The binder covers a surface of large ribosomal subunit protein bL21 formed by strands near its N terminus and by a later stretch of strands and loops. The site offers hydrophobic side chains, some polar and charged groups, and exposed backbone.

Target sequence: MYAVIKTGGKQYKVSEGDLVKIEKIEGAVGDTIELDEVLMVGGEEVKIGTPLLPGAKVTARIVQQGKDKKVLVFHSKRRKGYRKTYGHRQPITRLQITGIEA

Starting sequence of the 84-residue minibinder: GNEIERLLDELEEAAGDFERSKRLFRKLLNAAKGVSRENRRNAKKLLETDDEEVFQPIATFFYHILGGDKRVRRKLERVIEAYQ

Structure prediction before any mutation:
Amino acid sequence: MYAVIKTGGKQYKVSEGDLVKIEKIEGAVGDTIELDEVLMVGGEEVKIGTPLLPGAKVTARIVQQGKDKKVLVFHSKRRKGYRKTYGHRQPITRLQITGIEA
Amino acid sequence: GNEIERLLDELEEAAGDFERSKRLFRKLLNAAKGVSRENRRNAKKLLETDDEEVFQPIATFFYHILGGDKRVRRKLERVIEAYQ
Repeated sequence: MYAVIKTGGKQYKVSEGDLVKIEKIEGAVGDTIELDEVLMVGGEEVKIGTPLLPGAKVTARIVQQGKDKKVLVFHSKRRKGYRKTYGHRQPITRLQITGIEA
Repeated sequence: GNEIERLLDELEEAAGDFERSKRLFRKLLNAAKGVSRENRRNAKKLLETDDEEVFQPIATFFYHILGGDKRVRRKLERVIEAYQ
């Protein structure tokens, strides 16, 4: 069984047991949270919302708060005043999905 | 012809065109078999929403419903990718 959830303006397809990286949300590492913006669930049967499924929720534990790994760019043009690609870390929350209720 | 496959090709091409995408997803909903009465009602209501974000869950929904056929599943994967 999986759910499609919306958080931080993005959608994520998640299943129980998944380790999912999402846009940063409030909370401390170790916190259990409920994500109640569920757009659909799939499994033996499928249910789609309009846009949210009433009463559906995804339970998760925060396992990491912080920035994603830095993206390294190996090539830089330095022969003129080019605008360069730079290292960027994304603010993220990493979740362990512990349950889906629909 | 296979109407489902044709509509999926058109949907892939239509990504980024909100009104065309909405029209094509409605056509796909009408053509699809195996959609429960409740899901058909909900999907229809969802497609009335003026928000392109509805296309992602609708494409995933059709993947669940129609993805048993290998050719259709492959086309749906391309549609899902196009609407991310």

Helix 3 of the binder lies along the target segment from V46 to P51. Helix 4 touches the same segment and reaches across target L39 and M40 to Y2, K6 and Q11. All structures here are predicted, and each effect comes from a model's scoring of the interface, not from measurement. Each variant is compared with the parent sequence, meaning the best design up to that point.

## Variant 1: K45->N

K45->N in helix 3 gives a large predicted loss. The parent's lysine rests against target T50, whereas with asparagine the model cannot place the binder reliably. The shorter side chain may fail to reach that loop, and asparagine is also less suited to a helix.

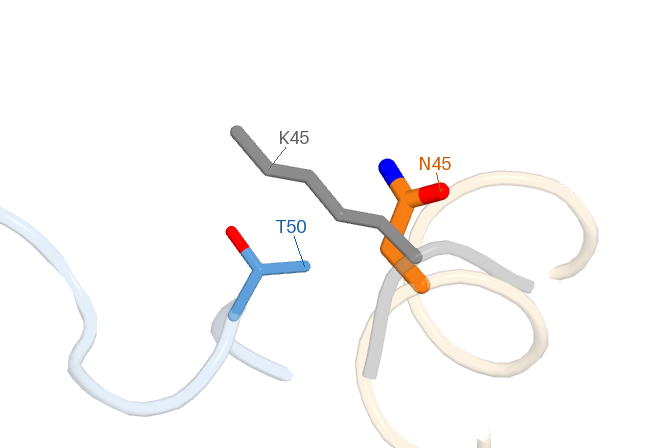
K45->N beside target T50, with the old side chain in gray, the new one in orange and the target in blue. Here and below, any dashes link polar atoms that lie close in one sampled model; only those that persist from model to model count as bonds in the text.

## Variant 2: N39->V

N39->V is computed to be strongly unfavorable. From helix 3, N39 hydrogen-bonds to the backbone of target V46 and I48 and also leans on I48. Valine's side chain cannot make such bonds, which probably explains why no dependable binding mode emerges.

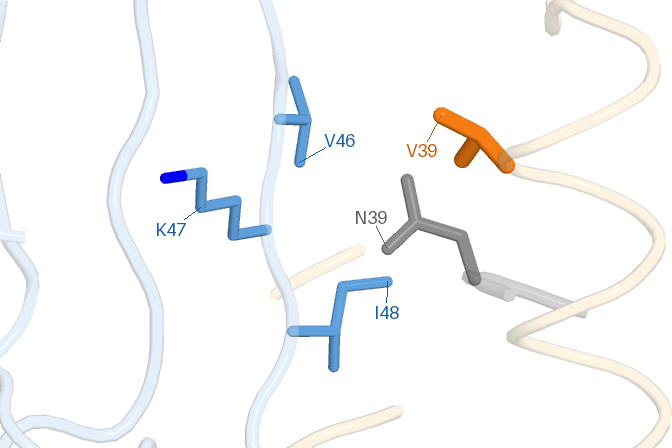
N39->V with target V46, K47 and I48.

## Variant 3: P57->I

With P57->I in helix 4, computed binding goes down. Proline touches target L39, and isoleucine keeps that contact while also reaching I48. The contacts do not explain the loss, and they show that added hydrophobic contact need not improve a design.

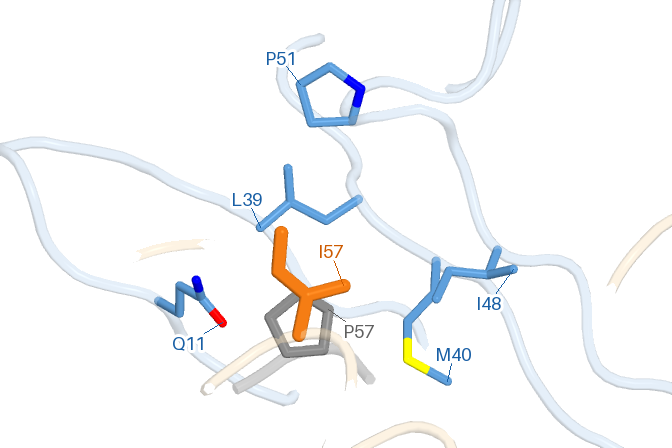
P57->I among target Q11, L39, M40, I48 and P51.

## Variant 4: N42->F

N42->F is far inferior by the score. N42, a turn along helix 3 from N39, hydrogen-bonds to the backbone of target I48 and fits against I48 and T50. The variant's placement is uncertain, plausibly because phenylalanine removes the bonding amide and puts a bulky ring close to the target backbone.

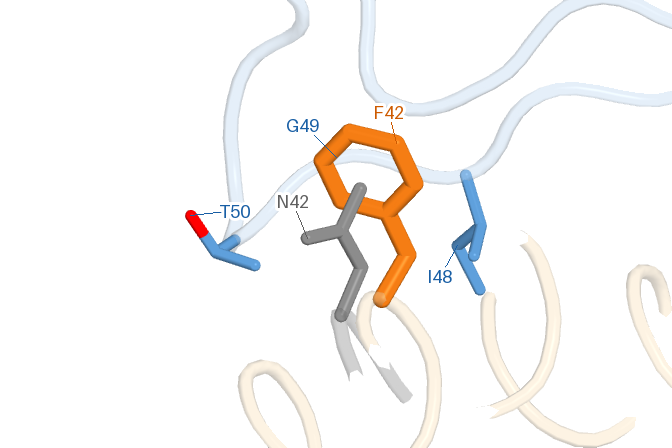
N42->F, overlaid on the parent's pose, with target I48, G49 and T50.

## Variant 5: Q56->W

The predicted effect of Q56->W in helix 4 is positive. Glutamine engages only target Q11, through packing and a hydrogen bond. Tryptophan gives up the bond but spreads over V4, Q11, Y12 and K13, while binder P57 shifts its contact from target L39 to Q11. The broad indole ring likely covers enough of these strands to outweigh the lost bond. W56 becomes part of the parent sequence.

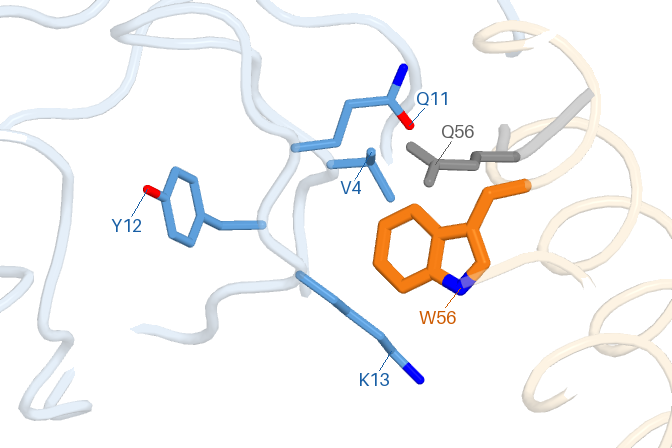
Q56->W with target V4, Q11, Y12 and K13.

## Variant 6: N42->G

Computed binding drops sharply with N42->G. Glycine has no side chain to bond to the backbone of target I48 or to lie against T50, and the model settles on no convincing complex. Since both a large and a tiny replacement fare badly, crowding alone is an unlikely explanation; the shared problem seems to be the missing asparagine amide.

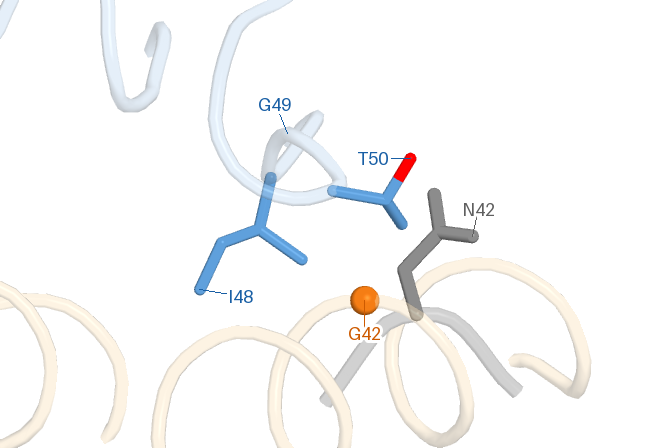
N42->G next to target I48, G49 and T50.

## Variant 7: T60->K

T60->K in helix 4 has a strongly negative predicted effect. Threonine sits against target Y2 and M40, and the lysine variant has no trustworthy docked arrangement. A long, charged side chain is probably a poor match for this largely nonpolar patch, particularly with target K13 nearby.

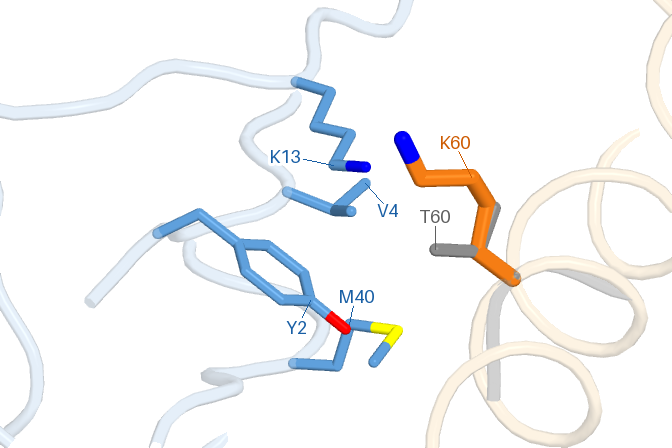
T60->K, superimposed on the parent's pose, with target Y2, V4, K13 and M40.

## Variant 8: L46->W

For L46->W in helix 3, the predicted loss is large. Leucine nestles against target I48, T50 and P51. Tryptophan retains I48 and P51, trades T50 for L39 and G49, and hydrogen-bonds to the G49 backbone. These contacts offer no clear reason for so large a loss, though the loop may accommodate leucine more easily than a big, rigid ring.

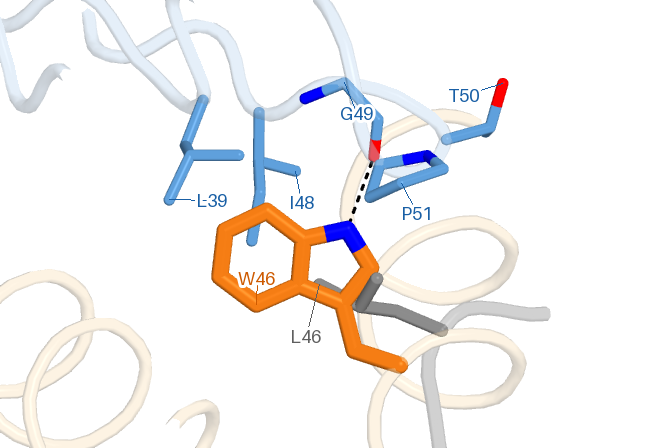
L46->W with target L39, I48, G49, T50 and P51.

## Variant 9: N39->Y

By the score, N39->Y is much inferior to the parent sequence. As with valine, the binder's position becomes uncertain. Tyrosine can hydrogen-bond, but its hydroxyl sits at the far end of a ring, presumably too far out to meet the backbone of target V46 and I48 as asparagine does.

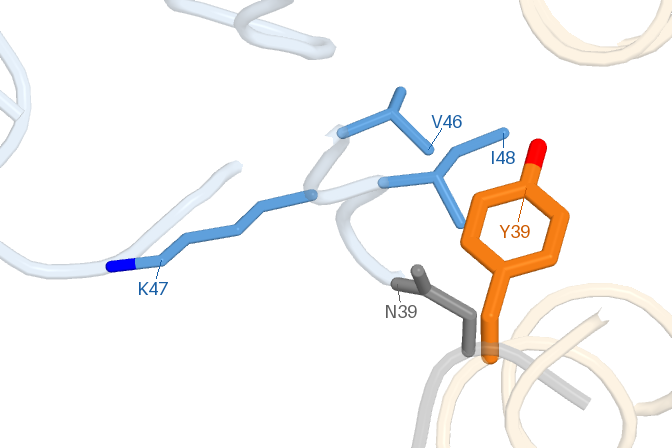
N39->Y, placed on the parent's pose, beside target V46, K47 and I48.

## Variant 10: I58->Y

I58->Y in helix 4 is computed to be very unfavorable. Isoleucine only grazes target I48, and tyrosine makes no consistent contact with the target. Elsewhere, binder L46 loses its contact with target T50. The effect may therefore be indirect, with the larger ring disturbing how the binder's helices sit together.

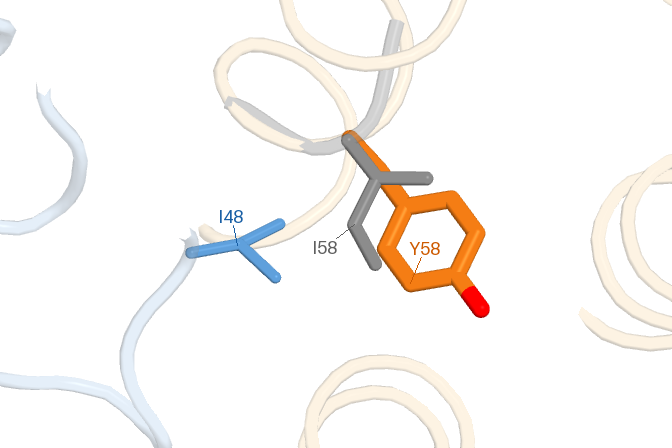
I58->Y near target I48.

## Variant 11: N39->W

N39->W brings a steep fall in computed binding. The model gives no reliable complex in which to examine the new side chain. Although the indole has an NH donor, its bulk and geometry probably keep it from reproducing asparagine's bonds to the backbone of target V46 and I48.

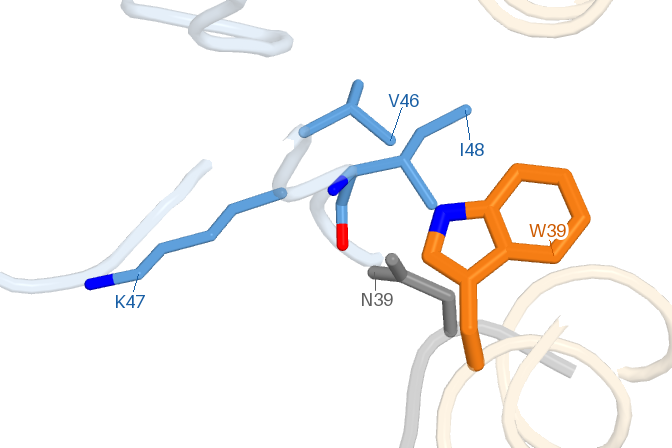
N39->W, overlaid on the parent's pose, with target V46, K47 and I48.

## Variant 12: T60->I

T60->I yields a predicted gain. Isoleucine keeps threonine's contacts with target Y2 and M40 and extends to V4 and K13, which binder W56 also touches. Both threonine and isoleucine are beta-branched, but isoleucine is a little larger and lacks the hydroxyl. Together with the lysine result, this suggests that the patch prefers a compact hydrophobic group. The parent sequence now carries W56 and I60.

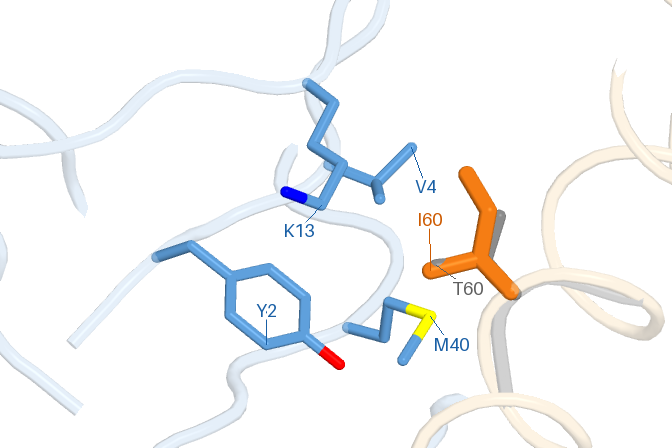
T60->I among target Y2, V4, K13 and M40.

## Variant 13: I65->W

The predicted effect of I65->W in helix 4 is negative. Either side chain lies against target V46, so the contact changes are elsewhere. Binder P57 picks up target L39 and binder H64 picks up E45, but H64 loses its hydrogen bond to target Y2, and binder N39 and N42 no longer pack against I48. The larger ring seems to nudge the interface out of its close fit.

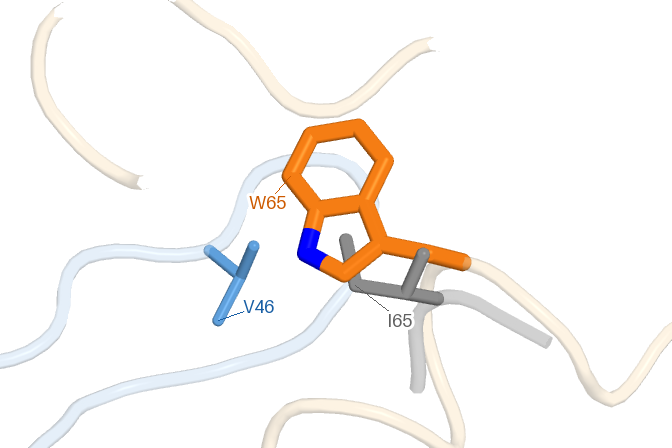
I65->W beside target V46.

## Variant 14: R37->K

R37->K leaves computed binding essentially unchanged. Neither side chain at this helix 3 position has a persistent contact with the target, and the positive charge is conserved, so a neutral result makes sense. The parent sequence keeps R37.

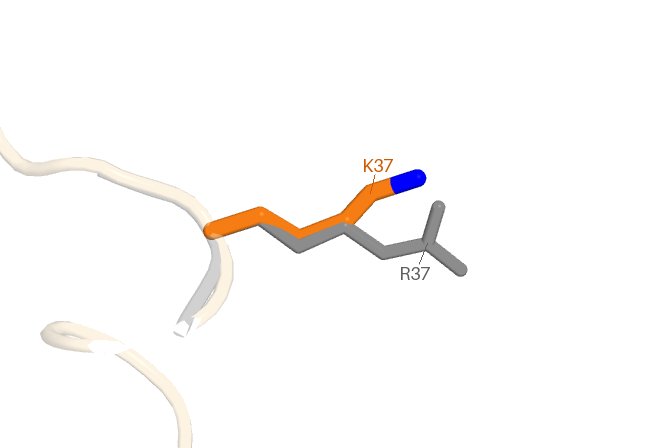
R37->K, with no target residue near enough to be shown.

## Variant 15: E53->Y

E53->Y in helix 4 is about level with the parent sequence by the score. Glutamate forms a salt bridge with target K6, while tyrosine instead lies against K6, Q11 and P51. The backbone hydrogen bond from this position to target Q11 survives, and binder P57 regains target L39. New packing apparently offsets the lost charge pair, and the substitution is not carried forward.

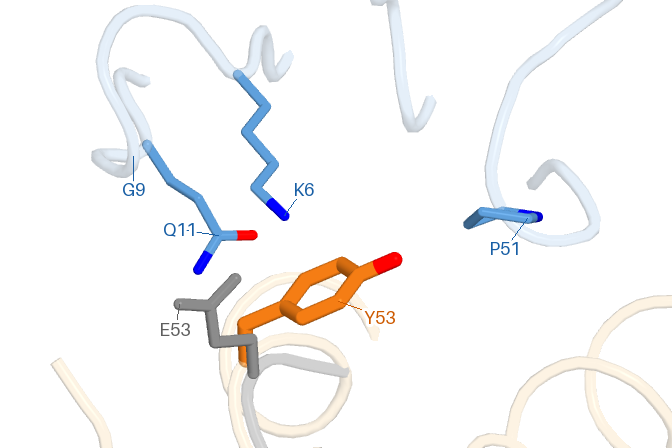
E53->Y with target K6, G9, Q11 and P51.

## Variant 16: N39->D

N39->D produces a large predicted loss. Aspartate merely brushes target V46, without asparagine's backbone hydrogen bonds. Binder N42 also loses both its bond and its packing with target I48, and binder I60 loses target V4. Aspartate is nearly the same shape as asparagine but is charged and cannot donate a hydrogen bond. Taken with valine, tyrosine and tryptophan, it points to a need for a small, neutral amide here.

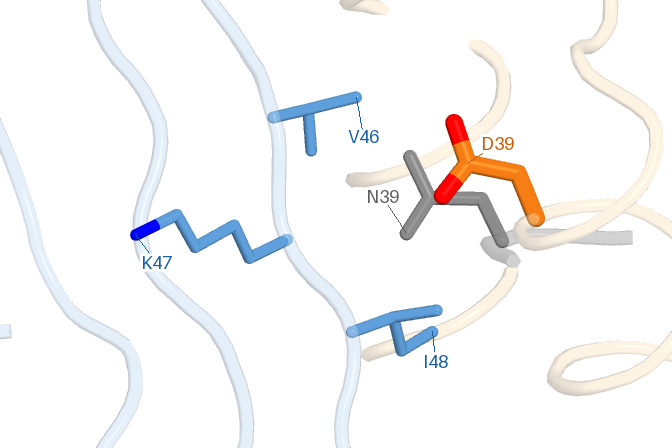
N39->D next to target V46, K47 and I48.

## The final design and what the target wants

The best design of the series combines Q56->W/T60->I. It is far superior to the starting sequence by the score, and its interface is predicted with confidence.

Final sequence: GNEIERLLDELEEAAGDFERSKRLFRKLLNAAKGVSRENRRNAKKLLETDDEEVFWPIAIFFYHILGGDKRVRRKLERVIEAYQ

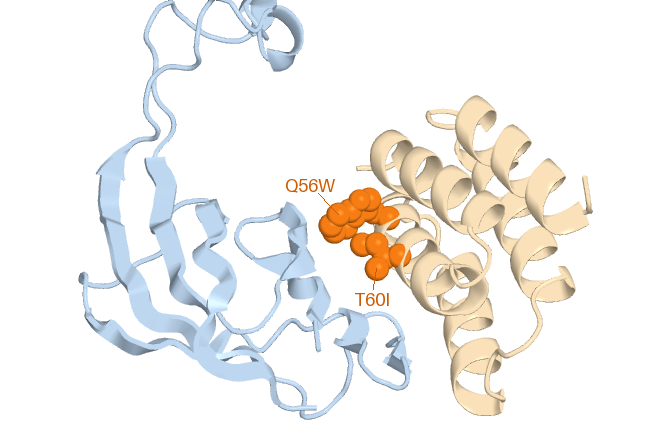
The whole final complex, with the target in pale blue, the binder in pale orange and the side chains from Q56->W/T60->I as orange spheres.

On helix 3, the predictions favor asparagine at binder positions 39 and 42, where short amides can hydrogen-bond to the target backbone at V46 and I48. Every replacement tried at either position brings a large predicted loss. Against the target loop around T50, lysine is preferred to asparagine at binder position 45, and leucine to tryptophan at 46.

On helix 4, they favor hydrophobic coverage of the target's strands: a broad aromatic at position 56 over V4, Q11, Y12 and K13, and a branched aliphatic at 60 against Y2, V4, K13 and M40. Binder position 53 accepts either glutamate or tyrosine beside target K6. Binder F61 lies on target M40, V46 and I48, and binder H64 hydrogen-bonds to target Y2 and the G43 backbone, but neither is varied, so their preferences remain untested.

The predictions argue against a negative charge at binder position 39, lysine at 60, isoleucine in place of P57, and large aromatics at 39, 42, 46, 58 or 65. They favor added nonpolar surface over the target's N-terminal strands, with the close fit along target V46 to P51 left intact.